Tuning a minibinder against a maize response regulator

The starting design is a helical minibinder of 87 residues that rests its first and third helices against a response regulator from Zea mays. All structures and binding effects described here come from computation, and none has been measured.

Target sequence: MAAAAPAPASVAPSSAPKATGDSRKTVVSVDASELEKHVLAVDDSSVDRAVIARILRGSRYRVTAVESATRALELLALGLLPDVSMIITDYWMPGMTGYELLKCVKESAALRGIPVVIMSSENVPTRITRCLEEGAEGFLLKPVRPADVSRLCSRIR

Starting binder sequence: MSSSKSKLKAKFNRAADILMVLIKFSKNSEDDEEKKEVKEEIKELKADKDPSSPSTYKSLKRLLRKFLRRKEERMREEERERERERN

In silico complex, binder last:
Amino acid sequence: MAAAAPAPASVAPSSAPKATGDSRKTVVSVDASELEKHVLAVDDSSVDRAVIARILRGSRYRVTAVESATRALELLALGLLPDVSMIITDYWMPGMTGYELLKCVKESAALRGIPVVIMSSENVPTRITRCLEEGAEGFLLKPVRPADVSRLCSRIR
Amino acid sequence: MSSSKSKLKAKFNRAADILMVLIKFSKNSEDDEEKKEVKEEIKELKADKDPSSPSTYKSLKRLLRKFLRRKEERMREEERERERERN
């Protein structure tokens, strides 16, 4: 069920609609705040990955969901993802952890501008502090709720 | 034209920089020789090849994917070893 609304159309000046317009033009009018933002979601748990992807898509984000930090970095490094506006990642994953992913992103000149949000099922204050000190935009406790995502969306816009 | 070469060079530089960061943060493995080999391959691709060339970028992509795949394989092997130790 990929019921993503079409991305708000970017209107080129030469193709601007000028015919008799219906005032309801959801497919032709573009609100800059309604342009799809792209989130890269990283979680090795297939259930948790599906949950966060569903919540994000409900908030009108385009979501690429991957099962590992190394897959996330491959996609980012090869430029295979259009304009990622945020990375949201689980903390504990086999192999490369979300913390290691955060450090790689913030060390890379090409990637450091992308906000990184860490998710964890554990409320460990020193871990939270370290993620924020390394440049994480936020830290969320699982289970992540739609309200948590709404709060993040308002900050990233 | 020059737009296509410029885009390909940018893709190469992006991937090369990220691969170098990945190597920097890969540690505590028996792959130190692999890290040296990967660093030397990147230098060779930058110095001796045209980074605007599709074949040069394809070589870098292959190198990146190979490094990431080997890293995942080592992690899976470490998990199997830990499971054997618990039993």

On binder helix 1, I18, V21, L22 and F25 cover a largely nonpolar target patch that includes L73, A77, C104 and L111. Binder R14 hydrogen-bonds to the backbone of target L76, and binder K24 forms a salt bridge with target E107. On helix 3, binder Y57, K61 and L64 gather around target L78, while binder R65, L68, E72 and M75 continue past target E74 and T70 to G95. Each round makes substitutions in the parent, the best binder so far, and is judged against it.

If Y57E were made, binding would probably be severely compromised. The tyrosine hydrogen-bonds to the backbone of target L78, whereas glutamate finds no lasting partner. The shorter, charged side chain may be a poor neighbor for this leucine.

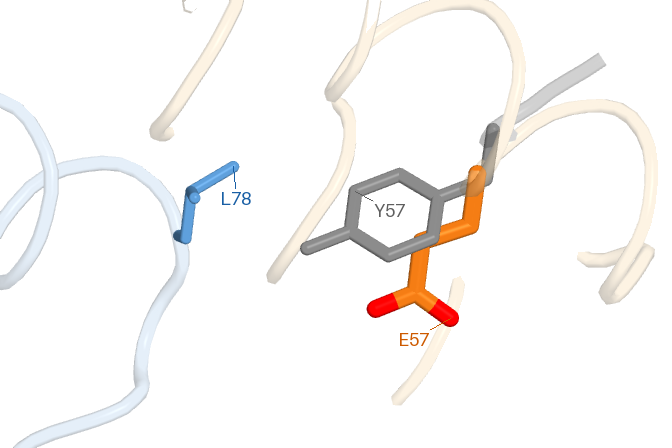
Y57E beside target L78, with the old side chain in gray, the new one in orange and target residues in blue. Only one of the repeated predictions is pictured each time, with dashes for its possible hydrogen bonds; some don't hold up in repeat predictions, and the text doesn't count them.

The next round concerns K61G, and predicted binding worsens. Lysine lies against target L78, presumably using its hydrocarbon stem, while glycine hardly reaches it. Glycine also tends to destabilize helices, which could add to the cost.

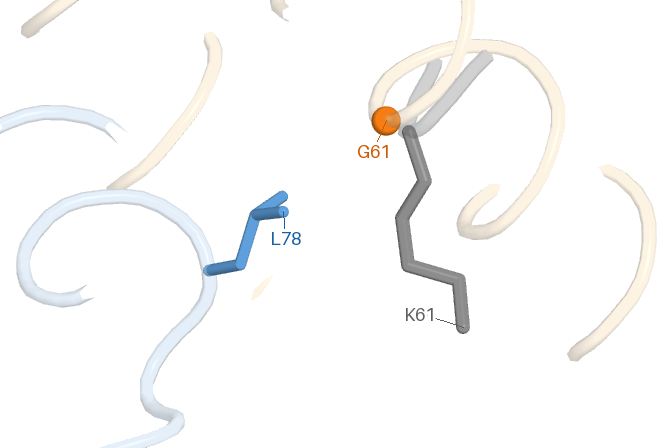
K61G beside target L78.

The binder bearing R14Y is predicted to fall far short of the parent. Arginine bonds to the backbone of target L76 and leans on A110. With tyrosine, the complex cannot be modelled reliably, so there are no new contacts to explain the loss.

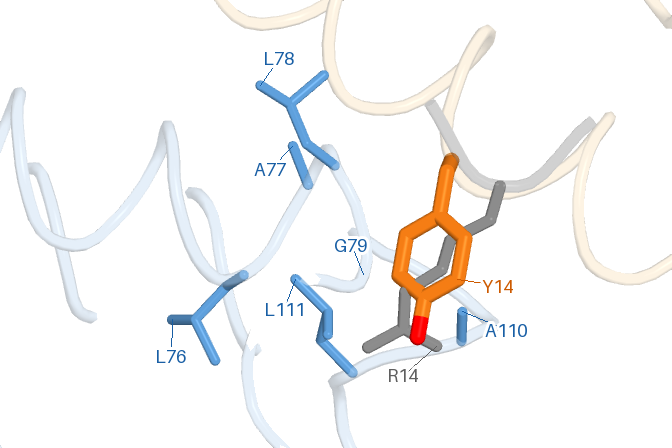
R14Y near target L76, A77, A110 and L111.

Making L68K would probably weaken binding greatly. Leucine sits against target T70 and E74, and the lysine variant has no trustworthy placement. A positive charge near E74 might look attractive, but it may not replace a compact nonpolar contact.

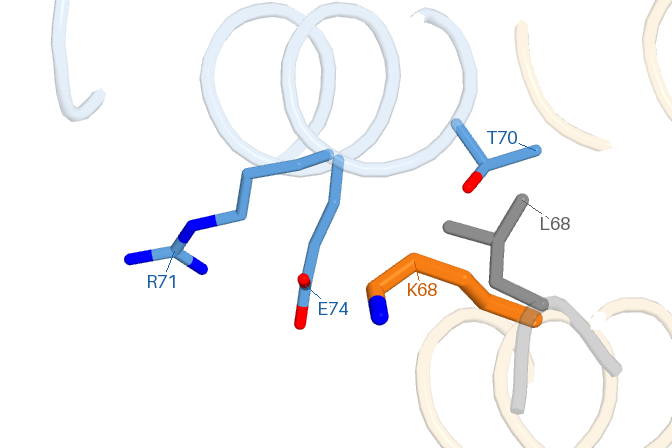
L68K near target T70, R71 and E74.

For L68W, the prediction is much poorer binding. Again the leucine's contacts with target T70 and E74 give way to an uncertain arrangement. Since tryptophan is also hydrophobic, the two results suggest that size and shape matter here as well as polarity.

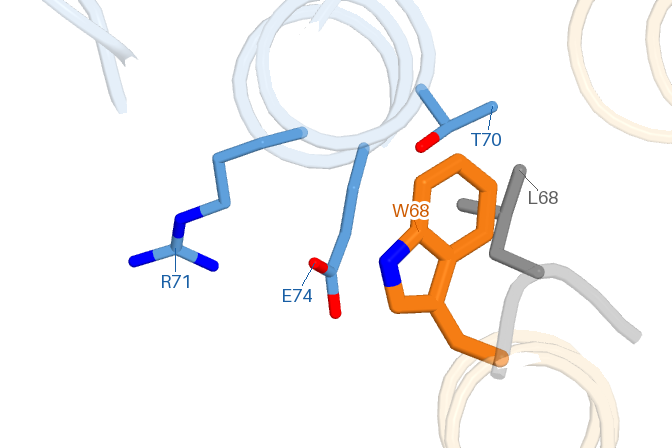
L68W near target T70, R71 and E74.

The binder carrying R14F underperforms the parent in the predictions. Phenylalanine touches target A77, A110 and L111 but cannot make arginine's hydrogen bond to the L76 backbone. The added nonpolar contact apparently does not repay that loss.

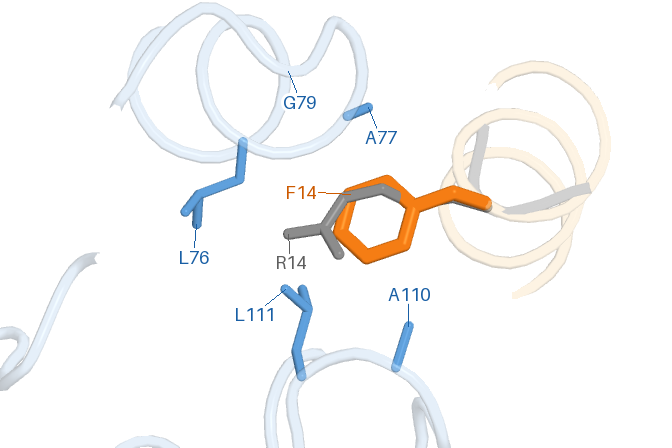
R14F among target L76, A77, A110 and L111.

With L22I, binding would probably improve. Both isomers contact target L73, and binder L64 now also meets target E74. Branching nearer the backbone may let the helices settle a little differently, though the contacts give no clear explanation. L22I joins the parent.

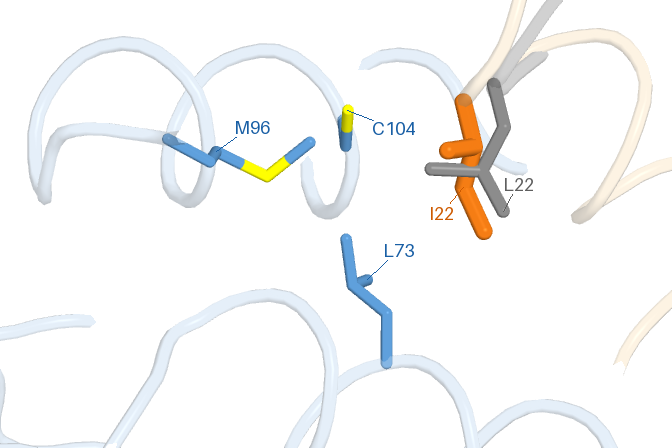
L22I near target L73, M96 and C104.

Next comes R14H+I18F+E72Q, for which predicted binding improves. Histidine keeps the bond to the target L76 backbone and trades A110 for A77 and L111. Where isoleucine reached target A77 and L111, the broad phenylalanine ring also reaches L73, L76, C104 and S108. Glutamine hydrogen-bonds to target T70, which E72 only grazes in the parent. Binder L64 and L68 also gain contact with target A77 and L73, respectively. Fuller coverage of the patch is a plausible cause, but no substitution can be credited alone. All three are carried forward.

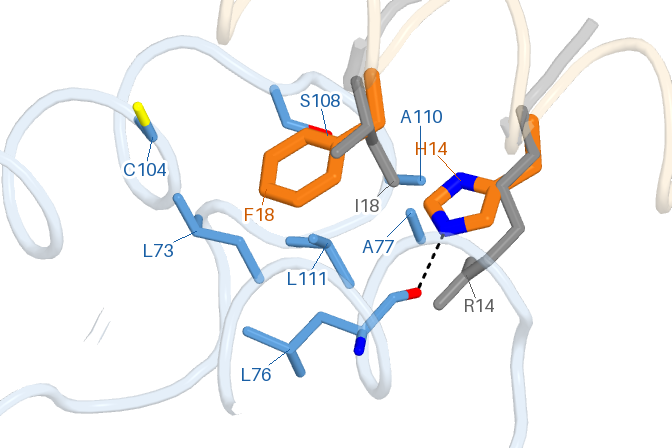
I18F and R14H among target L73, L76, A77, C104, S108, A110 and L111.

The binder with K61W is predicted to do far worse than the parent. Tryptophan contacts target L78 as lysine does, and binder Y57 even regains its bond to that residue's backbone, so the contacts do not account for the drop. Alongside K61G, this suggests a preference for a long, flexible side chain.

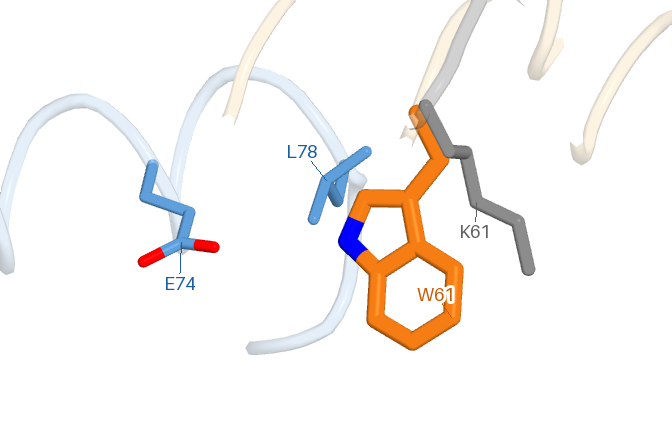
K61W near target E74 and L78.

If H14N+F18L+K27G were made, binding would probably suffer. Asparagine loses the bond to the target L76 backbone and touches only A110, while leucine gives up target L76, C104 and S108. Glycine removes a positive loop charge near target K103, and binder R65 gains contact with target L78. The losses seem to outweigh these benefits, though the blame cannot be divided. K27 stays, as do H14 and F18.

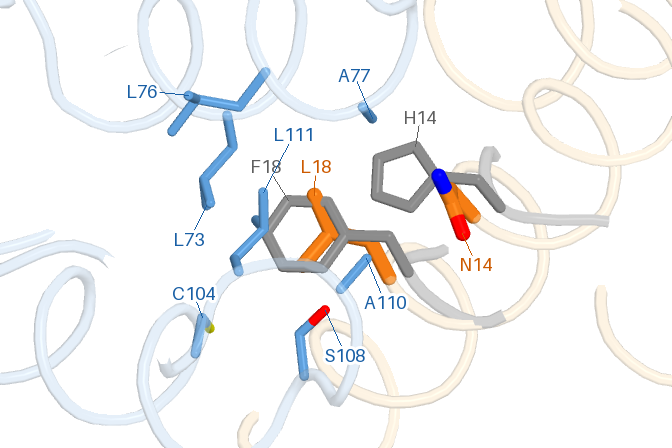
F18L and H14N among target L73, L76, A77, C104, S108, A110 and L111.

In the case of I22V+K24N+Y57W, computed binding worsens sharply. Valine still meets target L73, and tryptophan lies against target L78, which the parent's tyrosine only brushes. Asparagine, however, loses lysine's salt bridge with target E107. That is the most visible loss, but any of the three could contribute.

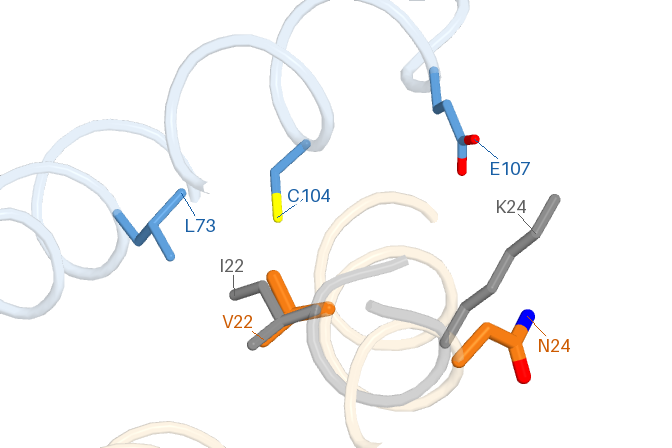
I22V and K24N near target L73, C104 and E107.

The binder bearing F18Y+L64A+L68F is expected to trail the parent by a wide margin. In the parent, F18 covers the nonpolar patch, and the two leucines span target T70, L73, E74 and A77. The variant yields no dependable model, so the effects of the added hydroxyl, the shortened side chain and the bulkier ring cannot be separated.

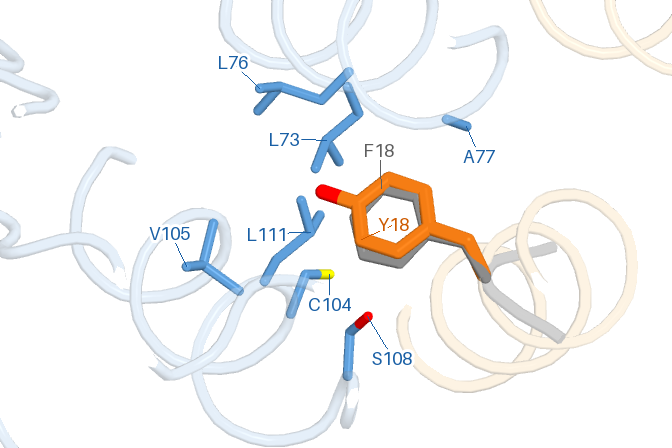
F18Y among target L73, L76, A77, C104, V105, S108 and L111.

Introducing F18L+F25N+S59A would probably leave binding about the same. Leucine keeps target L73, L76, A77 and L111 but loses C104 and S108. Asparagine gives up F25's contact with target C104, stays against K103 and hydrogen-bonds to E107. Binder position 59 has no steady contact either way. The new bond may offset lost packing, and leucine at 18 appears tolerable in this company. The parent is kept.

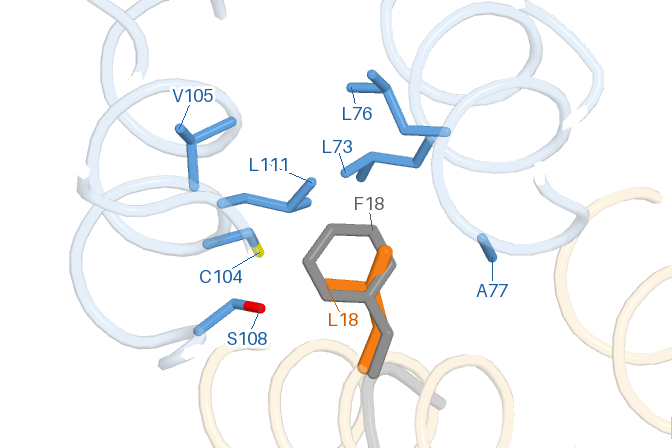
F18L among target L73, L76, A77, C104, V105, S108 and L111.

The following round concerns M75S, and predicted binding improves. Methionine simply rests on target G95, whereas serine fits against P94 and hydrogen-bonds to the G95 backbone. Binder I22 also gains contact with target M96. A small polar side chain seems to suit this loop, where glycine leaves the backbone accessible. M75S enters the parent.

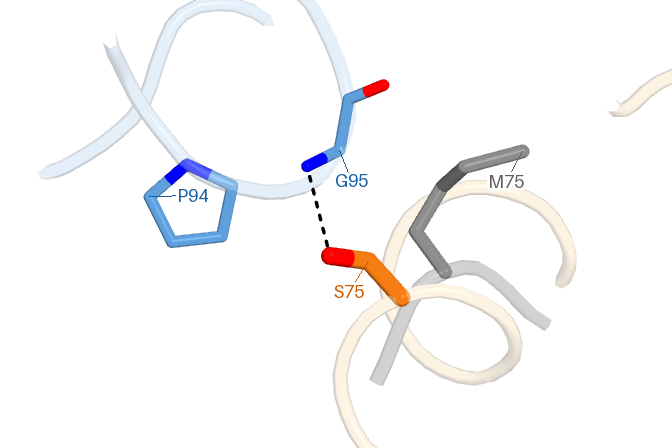
M75S beside target P94 and G95.

The binder carrying K7Q+K43A+K71L performs much like the parent in the predictions. Binder positions 7 and 43 have no lasting target contact before or after. At 71, leucine touches target M96 just as lysine does, so either can apparently supply that hydrocarbon contact. None is adopted.

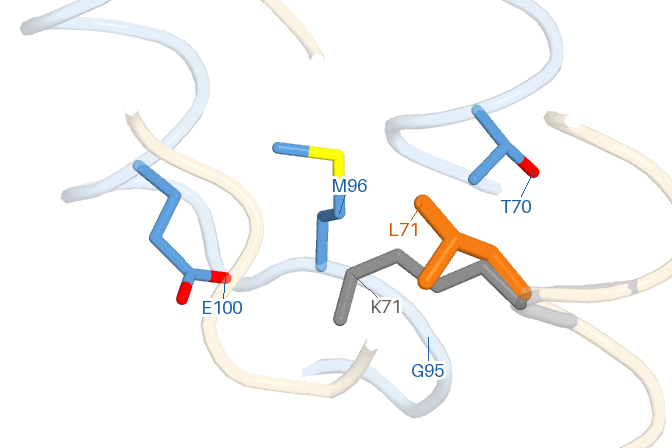
K71L near target T70, G95, M96 and E100.

If F18Y were made alone, binding would probably be badly compromised. Tyrosine retains all of phenylalanine's partners and adds a hydrogen bond to the backbone of target C104, while binder I22 loses target M96. Burying a hydroxyl in this nonpolar patch may cost more than the bond returns, or may nudge the helix aside. The parent stands.

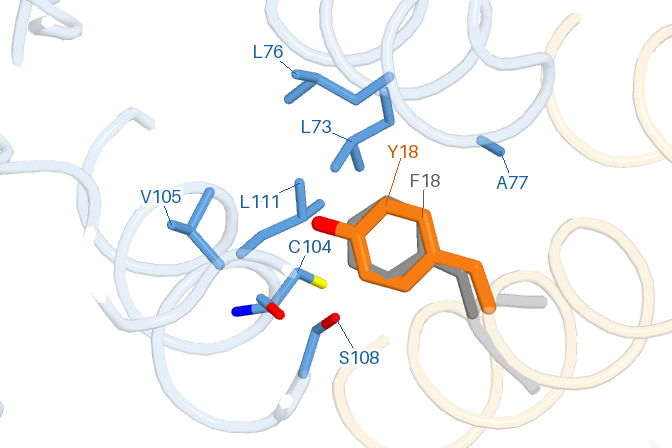
F18Y among target L73, L76, A77, C104, V105, S108 and L111.

The best design overall carries R14H+I18F+L22I+E72Q+M75S. It is predicted to bind far better than the starting design, and its interface is modelled with confidence.

Final binder sequence: MSSSKSKLKAKFNHAADFLMVIIKFSKNSEDDEEKKEVKEEIKELKADKDPSSPSTYKSLKRLLRKFLRRKQERSREEERERERERN

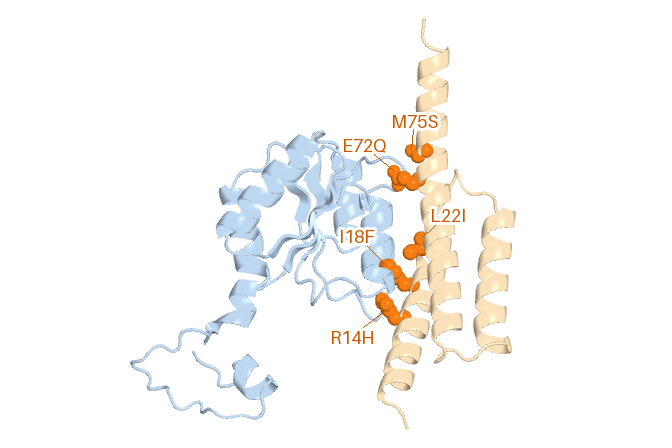
The final complex, with the target in pale blue, the binder in pale orange and side chains that differ from the start as orange spheres.

For this target, the predictions favor a nonpolar center on binder helix 1. Phenylalanine at 18 covers the patch formed by target L73, L76, A77, C104 and L111, with V21 and I22 alongside. At the rim, they favor a residue at 14 that can hydrogen-bond to the target L76 backbone, as histidine does. The best design also pairs K24 with target E107, and position 25 appears able to take phenylalanine or asparagine.

Along binder helix 3, the predictions favor keeping tyrosine at 57, lysine at 61 and leucine at 68, with L64 and R65 completing the contact around target E74 and L78. Farther along, polar Q72 and small S75 offer hydrogen bonds to target T70 and the backbone of P94 and G95.

The choices to avoid, by these predictions, are tyrosine at binder position 18, phenylalanine or tyrosine at 14, glutamate at 57, glycine or tryptophan at 61, and lysine or tryptophan at 68. Extra bulk or an extra hydrogen bond seems to help only where it matches the shape and polarity of the target surface.